The target is the probable endolytic peptidoglycan transglycosylase RlpA from bacteria, possibly a single domain of it.

Target sequence: MSTGSCGASYYGEPQMTASGERFNPAAMTAAHKTLPLGSKVRVTNPNNGESVTVRINDRGPYVGGRCLDLSRAAFAAIGNIGAGVMRVKYEVLGR

Starting nanobody, numbered sequentially along the chain: DVQLQASGGGSVQAGGSLRLSCVASQNIDRFLVMGWYRQVPGSQRERVALIYVEGTEYAGSVEGRFTISRDNAKNSIYLQMNNLKPEDSAVYYCRANYNTDYWGQGTQVTVSS

Predicted complex (target, then binder):
């Protein structure tokens, strides 16, 4: 079981995801550089203690200090869209 | 712009029920996330329930007791609150988000033991 923390942001542009899905800003999904597609990850905002579970369906981000790009819905579930980025804790769950 | 009107609060004894309503001034199909939050004076606002296209989320403290629902035809979301506890006493706010957050004015819920 893997845990960690990193910067998270949300998708800037629509595109096909690495899993072959059309990007859906309303779905609870995220991009990660290396986690298997289909992985479930619990993402927690430590500032408010709120969590959301996302399914990894894409690759990236490739920016130092960030390891997750969330859908807009997932980001909004635990944070303020206007912030653009937040530090998160994450826990990789079973499938 | 978007305005949210929350209502349905009140006073009940522990074990009772209330149903909160939140009516939006525009079609709610446009929002990615809507939900209910609550705040006790001196504390930060906390998430109670969310509703989005793929499902719902609940705070652990209300799971099994509260149900969020949506009626697109009435531009409304609801929070059915059952088996209320004194710890549920707070001002309840509705939220809607697409590109920015919209918040209602809040409705007071008071649960007496």
């Amino acid at each position: 079981m893997s845990t960690g923390s990193c910067g998270a942001s949300y998708y800037g542009e629509p595109q096909m995801t690495a899993s072959g899905e059309r990007f859906n800003p309303a779905a609870m999904t995220a991009a990660h550089k290396t986690l298997p597609l289909g992985s479930k990850v619990r993402v927690t905002n430590p500032n408010n203690g709120e969590s959301v579970t996302v399914r990894i369906n894409d690759r990236g981000p490739y920016v130092g200090g960030r390891c997750l790009d969330l859908s807009r819905a997932a980001f909004a579930a635990i944070g303020n869209i206007g912030a653009g980025v937040m530090r998160v804790k994450y826990e990789v769950l079973g499938r | 712009d978007v305005q949210l009107q929350a209502s349905g609060g009140g006073s009940v004894q522990a074990g009772g029920s209330l149903r909160l309503s939140c009516v939006a001034s525009q079609n709610i199909d446009r929002f990615l996330v809507m939900g209910w939050y609550r705040q006790v004076p001196g504390s930060q606002r906390e998430r109670v329930a969310l509703i989005y296209v793929e499902g719902t989320e609940y705070a652990g403290s209300v799971e099994g007791r509260f149900t969020i629902s949506r009626d697109n035809a009435k531009n409304s979301i609801y929070l059915q609150m059952n088996n209320l506890k004194p710890e549920d006493s707070a001002v309840y706010y509705c939220r809607a988000n697409y590109n920015t957050d919209y918040w209602g004015q809040g409705t007071q819920v008071t649960v007496s033991s």

All structures and binding effects here were predicted by evaluating computer-modelled interfaces, and none was measured.

The first mutant was Leu32His in the nanobody's CDR1, where the leucine rested against the target's Pro25, Ala26 and Arg72. It ranked far lower than its parent, the starting design. No reliable binding pose emerged, so new contacts could not be assigned. A polar imidazole probably made a poor partner for proline, alanine and the aliphatic stem of arginine.

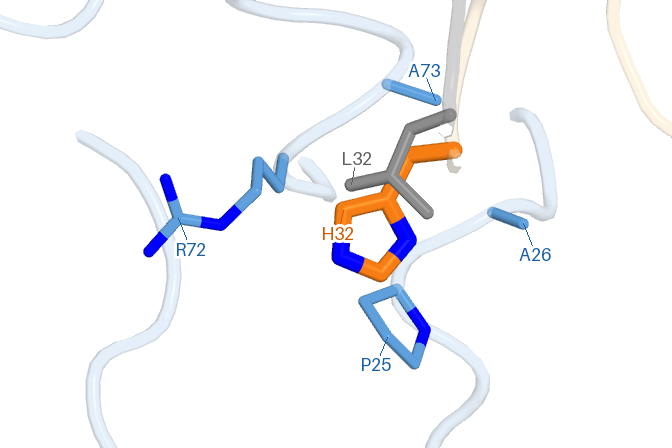
Leu32His beside the target's Pro25, Ala26, Arg72 and Ala73, with the old side chain gray, the new one orange and target residues blue. These views use one predicted model apiece and draw its polar contacts as dashes; only those that persist from model to model count as bonds in the text.

Asp101Ile replaced a CDR3 aspartate that only grazed the target's Asn80. The substitution was computed to be unfavorable, and the mutant could not be placed with confidence. So light a contact hardly explains that, although a branched hydrocarbon may have suited this polar spot poorly.

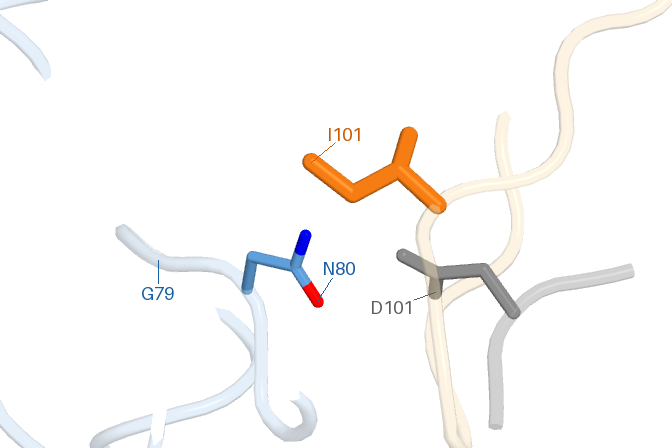
Asp101Ile with the target's Gly79 and Asn80.

In CDR2, Glu54 lay against the target's Ala27 and hydrogen-bonded to the backbone of its Met28. With Glu54Tyr, predicted affinity was lower and the pose became uncertain. A rigid aromatic ring presumably could not reach that loop backbone as the flexible glutamate had.

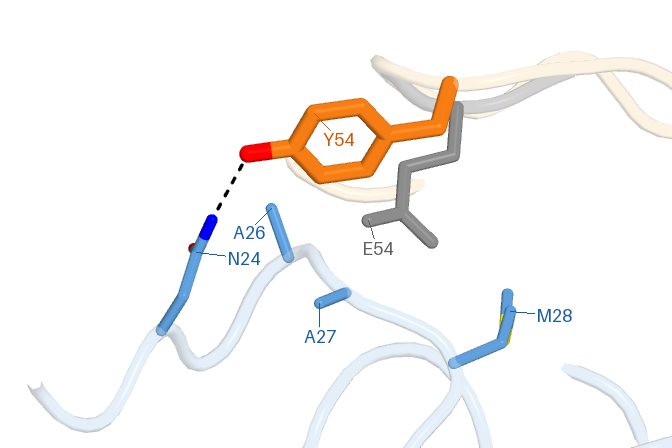
Glu54Tyr near the target's Asn24, Ala26, Ala27 and Met28.

The same Glu54Tyr was then paired with Tyr52Phe, which took the hydroxyl off a CDR2 ring lying on the target's Met28. The double mutant ranked lower than the parent and gave no dependable pose. Since Glu54Tyr had been unfavorable alone, this said little about the hydroxyl.

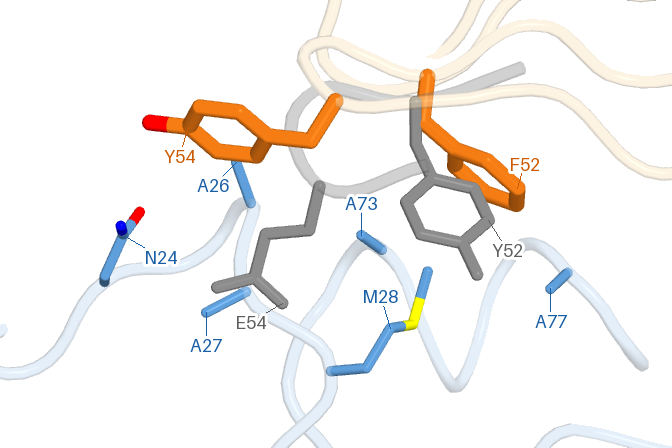
Glu54Tyr and Tyr52Phe with the target's Asn24, Ala26, Ala27, Met28, Ala73 and Ala77.

Arg95Leu and Asp101Glu came together in CDR3. The arginine had hydrogen-bonded to the backbone of the target's helical Ala76, while the aspartate had brushed the target's Asn80. Predicted affinity was much lower, and the model settled on no clear arrangement. Leucine's side chain cannot donate a hydrogen bond, which is a plausible cause, but the two effects were not separated.

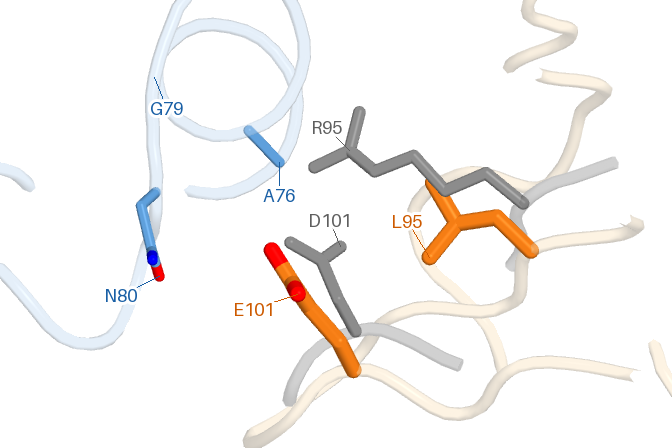
Arg95Leu and Asp101Glu alongside the target's Ala76, Gly79 and Asn80.

Tyr52Asp exchanged the ring that covered the target's Met28 for a short carboxylate. This was computed to be strongly unfavorable, with no trustworthy pose. Methionine packs well against aromatic faces, so the mutant likely lost useful nonpolar contact while bringing a charge to a surface that could not compensate for it.

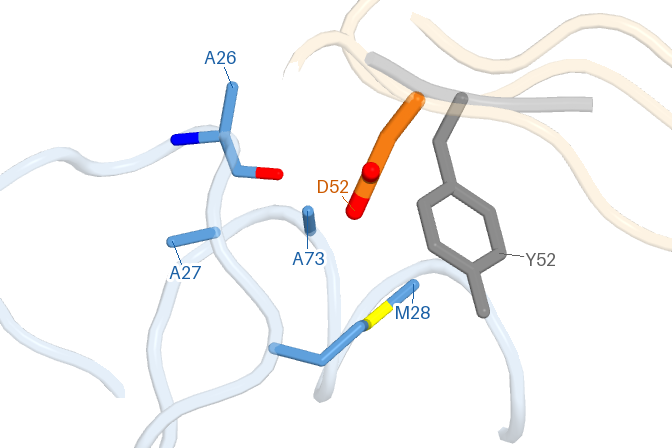
Tyr52Asp near the target's Ala26, Ala27, Met28 and Ala73.

Leu32Ile and Glu54Asp were both conservative substitutions, one at the contact with the target's Pro25, Ala26 and Arg72, the other at its Ala27 and Met28. Together they ranked lower, and the binding geometry was left unresolved. Aspartate may have been too short to reach the target's Met28 backbone, though this pair alone could not show which substitution mattered.

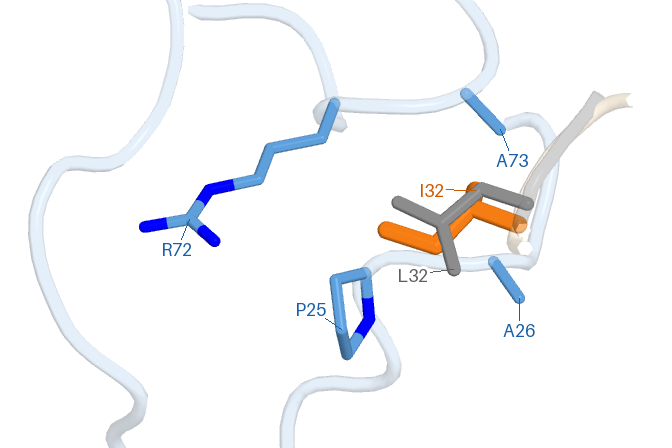
Leu32Ile with the target's Pro25, Ala26, Arg72 and Ala73.

Tyr98Glu altered a CDR3 residue whose own backbone hydrogen-bonded to the target's Arg72. Predicted affinity was far lower, and no convincing complex was obtained. The contacts did not explain this, as glutamate has the same backbone groups. The added charge may have disturbed the loop, and having a target arginine nearby was evidently not enough to make it useful.

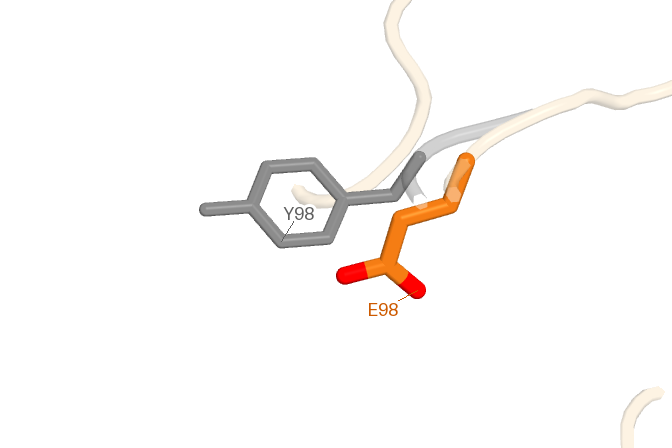
Tyr98Glu, with no target residue close enough to be drawn.

Val33Leu in CDR1 was combined with Val53Ser in CDR2. The two valines had contacted the target's Ala73 and Ala26, respectively. This mutant ranked higher and became the parent. Leu33 kept the contact with the target's Ala73 and extended along the helix to Ala76 and Ala77, whereas Ser53 only skimmed the target's Ala26. Alanines leave a shallow nonpolar surface that a longer side chain can cover, so leucine looked like the source of the gain, but neither substitution was tested alone.

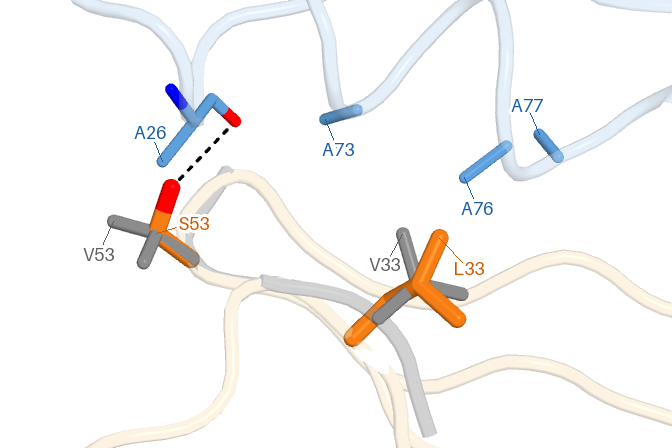
Val33Leu and Val53Ser with the target's Ala26, Ala73, Ala76 and Ala77.

On this new parent, Tyr52Gln removed the ring from the target's Met28, and Asn99Glu replaced a CDR3 residue that hydrogen-bonded to the target's Arg72. The pair was computed to be highly unfavorable and could not be docked with any certainty. Losing the ring would fit the Tyr52Asp result, although the new acid in CDR3 could also have contributed.

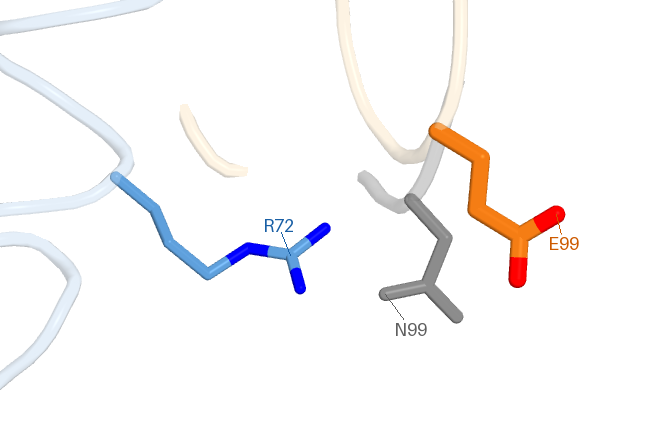
Asn99Glu next to the target's Arg72.

Leu32Ile was next tried alone, with the parent's leucine sitting against the target's Ala26 and Arg72. Predicted affinity was essentially unchanged, and the parent was kept. Isoleucine made the same contacts, suggesting that either aliphatic shape would serve. That cast more suspicion on Glu54Asp in the earlier pair, albeit in a different background.

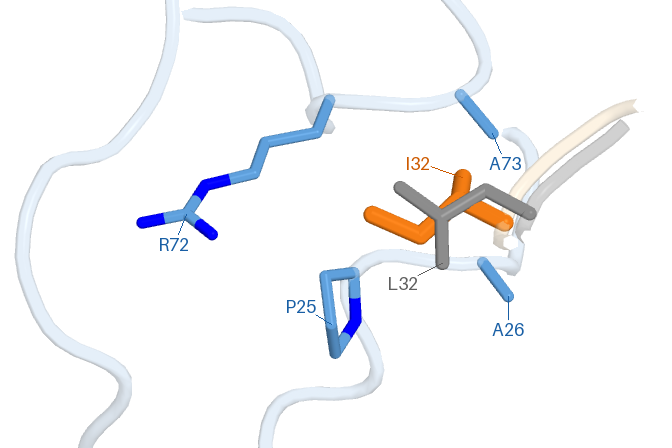
Leu32Ile shown against the target's Pro25, Ala26, Arg72 and Ala73.

Glu54Tyr was also revisited in this background, where the glutamate still met the target's Ala27 and bonded to its Met28 backbone. It ranked far lower, again without a well-defined pose. Both parents thus preferred glutamate to tyrosine, probably for its slim shape and hydrogen-bonding reach.

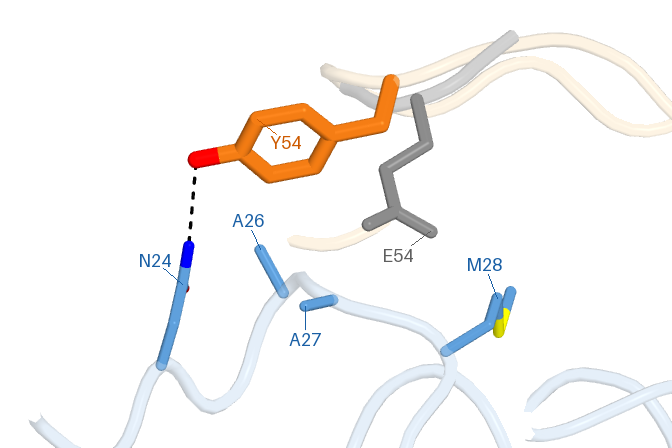
Glu54Tyr beside the target's loop residues Asn24, Ala26, Ala27 and Met28.

Tyr98His changed a residue that by now made only marginal contact with the target's Arg72. The substitution was computed to be about neutral and was not carried forward. Histidine had no persistent contact with the target. Set beside the glutamate result, this suggested that the position contributed little directly, but tolerated another ring better than a negative charge.

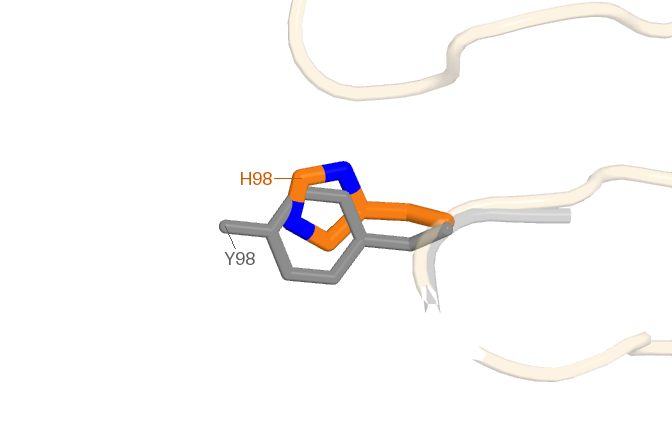
Tyr98His, without any target residue near enough to show.

Asn97Leu replaced a CDR3 amide that lightly touched the target's Ala76 and Ile81. Predicted affinity was higher, and the mutant took over as parent. Leu97 settled against the target's Ile81, and the nanobody's Arg95 gained packing on the target's Ala76 while Leu33 gave up that contact. Matching an isoleucine with another hydrocarbon side chain probably buried this patch better than the polar asparagine had.

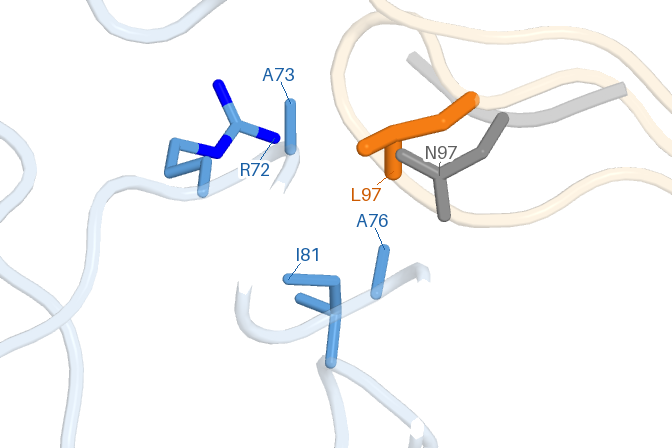
Asn97Leu with the target's Arg72, Ala73, Ala76 and Ile81.

Asn99Gln lengthened a residue that, in this parent, hydrogen-bonded to the target's Arg72 through its own backbone. It ranked about level with the parent, which stayed in place. Gln99 retained the bond, as might be expected when the main chain does the work and the side chain remains a neutral amide.

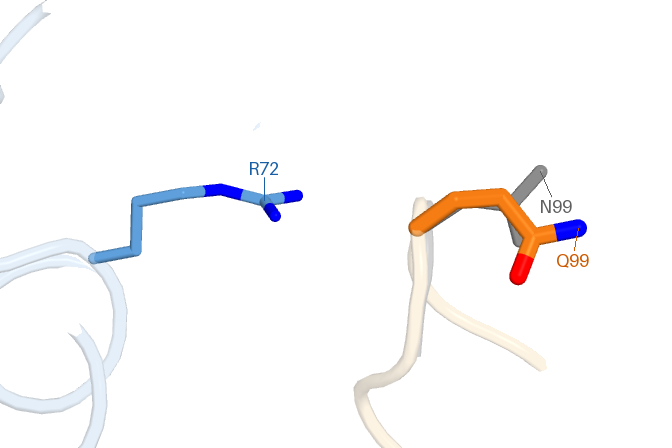
Asn99Gln and the target's Arg72.

Leu50Asn changed the CDR2 residue that lay on the target's Ala77. Predicted affinity was much lower, and the model lost a consistent binding mode. Asparagine is close to leucine in size, so polarity was the likely problem: an alanine methyl offers an amide nothing in return for the water it sheds.

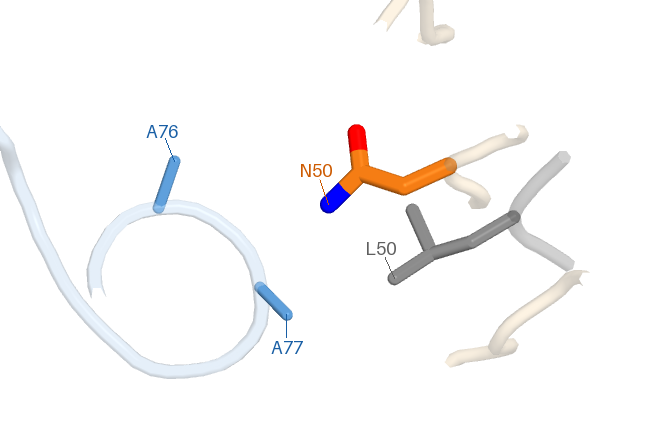
Leu50Asn near the target's Ala76 and Ala77.

Asn99Asp and Asp101Gly were introduced together. Asn99 had made the backbone bond to the target's Arg72, and Asp101 had been in faint contact with the target's Asn80 and Ile81. The combination was computed to be very unfavorable, and no credible pose was found. Glycine may have loosened CDR3, or the relocated negative charge may have been poorly tolerated. Both mutants with an acid at position 99 fared badly, but each carried a second substitution.

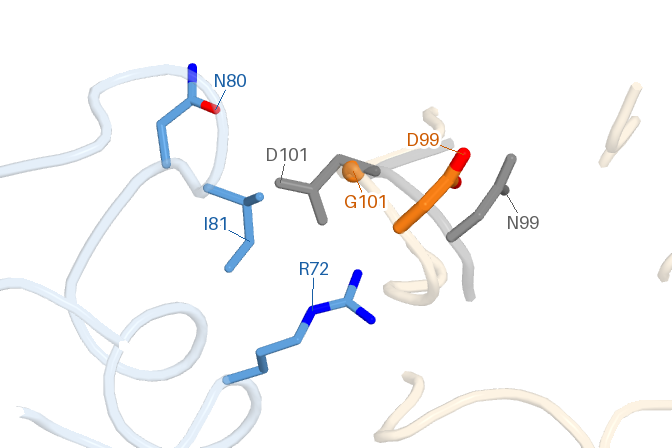
Asn99Asp and Asp101Gly, laid onto the parent's pose, with the target's Arg72, Asn80 and Ile81.

Glu57Ile altered a CDR2 residue that had no lasting contact with the target. The mutant ranked far higher and became the parent. Ile57 lightly touched the target's Met28, Val52 and Ala77, and the nanobody's Asp101 gained a hydrogen bond to the backbone of the target's Ile81. These modest contacts seem small for such a gain. Removing a charge from the edge of a nonpolar patch may have mattered as much as adding hydrocarbon.

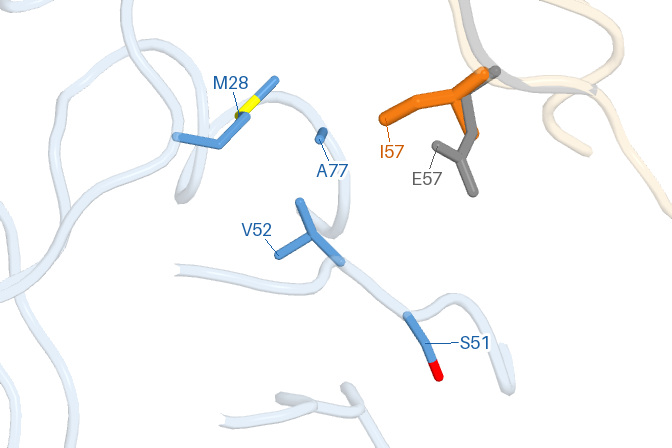
Glu57Ile with the target's Met28, Ser51, Val52 and Ala77.

Ser53Ala was paired with Leu97Tyr. The serine had just reached the target's Asn24 and Ala26, and the leucine had rested on its Ile81. Predicted affinity was lower, so neither substitution was kept. Ala53 made no stable contact, while Tyr97 packed on the target's Ala76 and Ile81. The nanobody's Leu33 regained the target's Ala76, and Asn99 gained a hydrogen bond to the target's Arg72. However, Arg95 lost its packing on the target's Ala76 and its bond to the target's Gly79 backbone, and Asp101 lost its bond to the target's Ile81 backbone. The larger ring may have displaced these neighbors, though an effect of Ser53Ala could not be excluded.

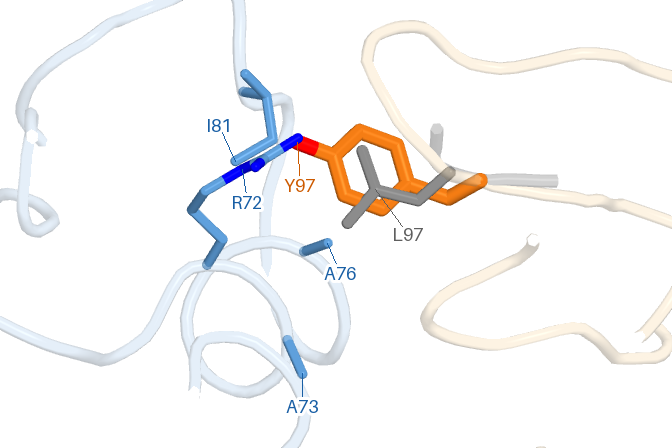
Leu97Tyr among the target's Arg72, Ala73, Ala76 and Ile81.

The best design overall was therefore the Glu57Ile mutant, which also carried Val33Leu, Val53Ser and Asn97Leu. It ranked far higher than the starting nanobody, and its interface was predicted with moderate confidence.

Final sequence: DVQLQASGGGSVQAGGSLRLSCVASQNIDRFLLMGWYRQVPGSQRERVALIYSEGTIYAGSVEGRFTISRDNAKNSIYLQMNNLKPEDSAVYYCRALYNTDYWGQGTQVTVSS

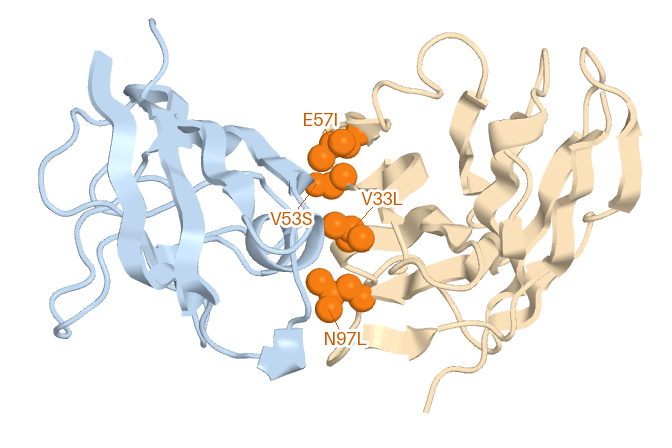
The whole final complex, with the target pale blue, the nanobody pale orange and side chains that differ from the start as orange spheres.

For this target, the predictions favored aliphatic side chains over its nonpolar surface: nanobody Leu33 and Leu50 on the target's helical Ala73 and Ala77, Leu97 on its Ile81, and Ile57 near its Met28 and Val52. Nanobody position 32 accepted leucine or isoleucine against the target's Ala26 and Arg72. Beside the target's Ala27 and Met28, the preferred nanobody residues were glutamate at 54 and tyrosine at 52.

The modelled polar anchors mostly engaged the target's backbone, with Arg95 bonding to its Ala76 and Gly79, and Asp101 to its Ile81. In the framework, Arg47 bonded to the target's Glu50, Ser51 and Ala77, and Gln44 to its Asn47, though neither framework position was varied.

The predictions argued against polar replacements at nanobody positions 32, 50 and 52, tyrosine at 54, glutamate at 57 or 98, and isoleucine at 101. With less certainty, because they were seen only in pairs, they also disfavored losing Arg95, shortening Glu54, placing an acid at 99 or putting a bulky ring at 97.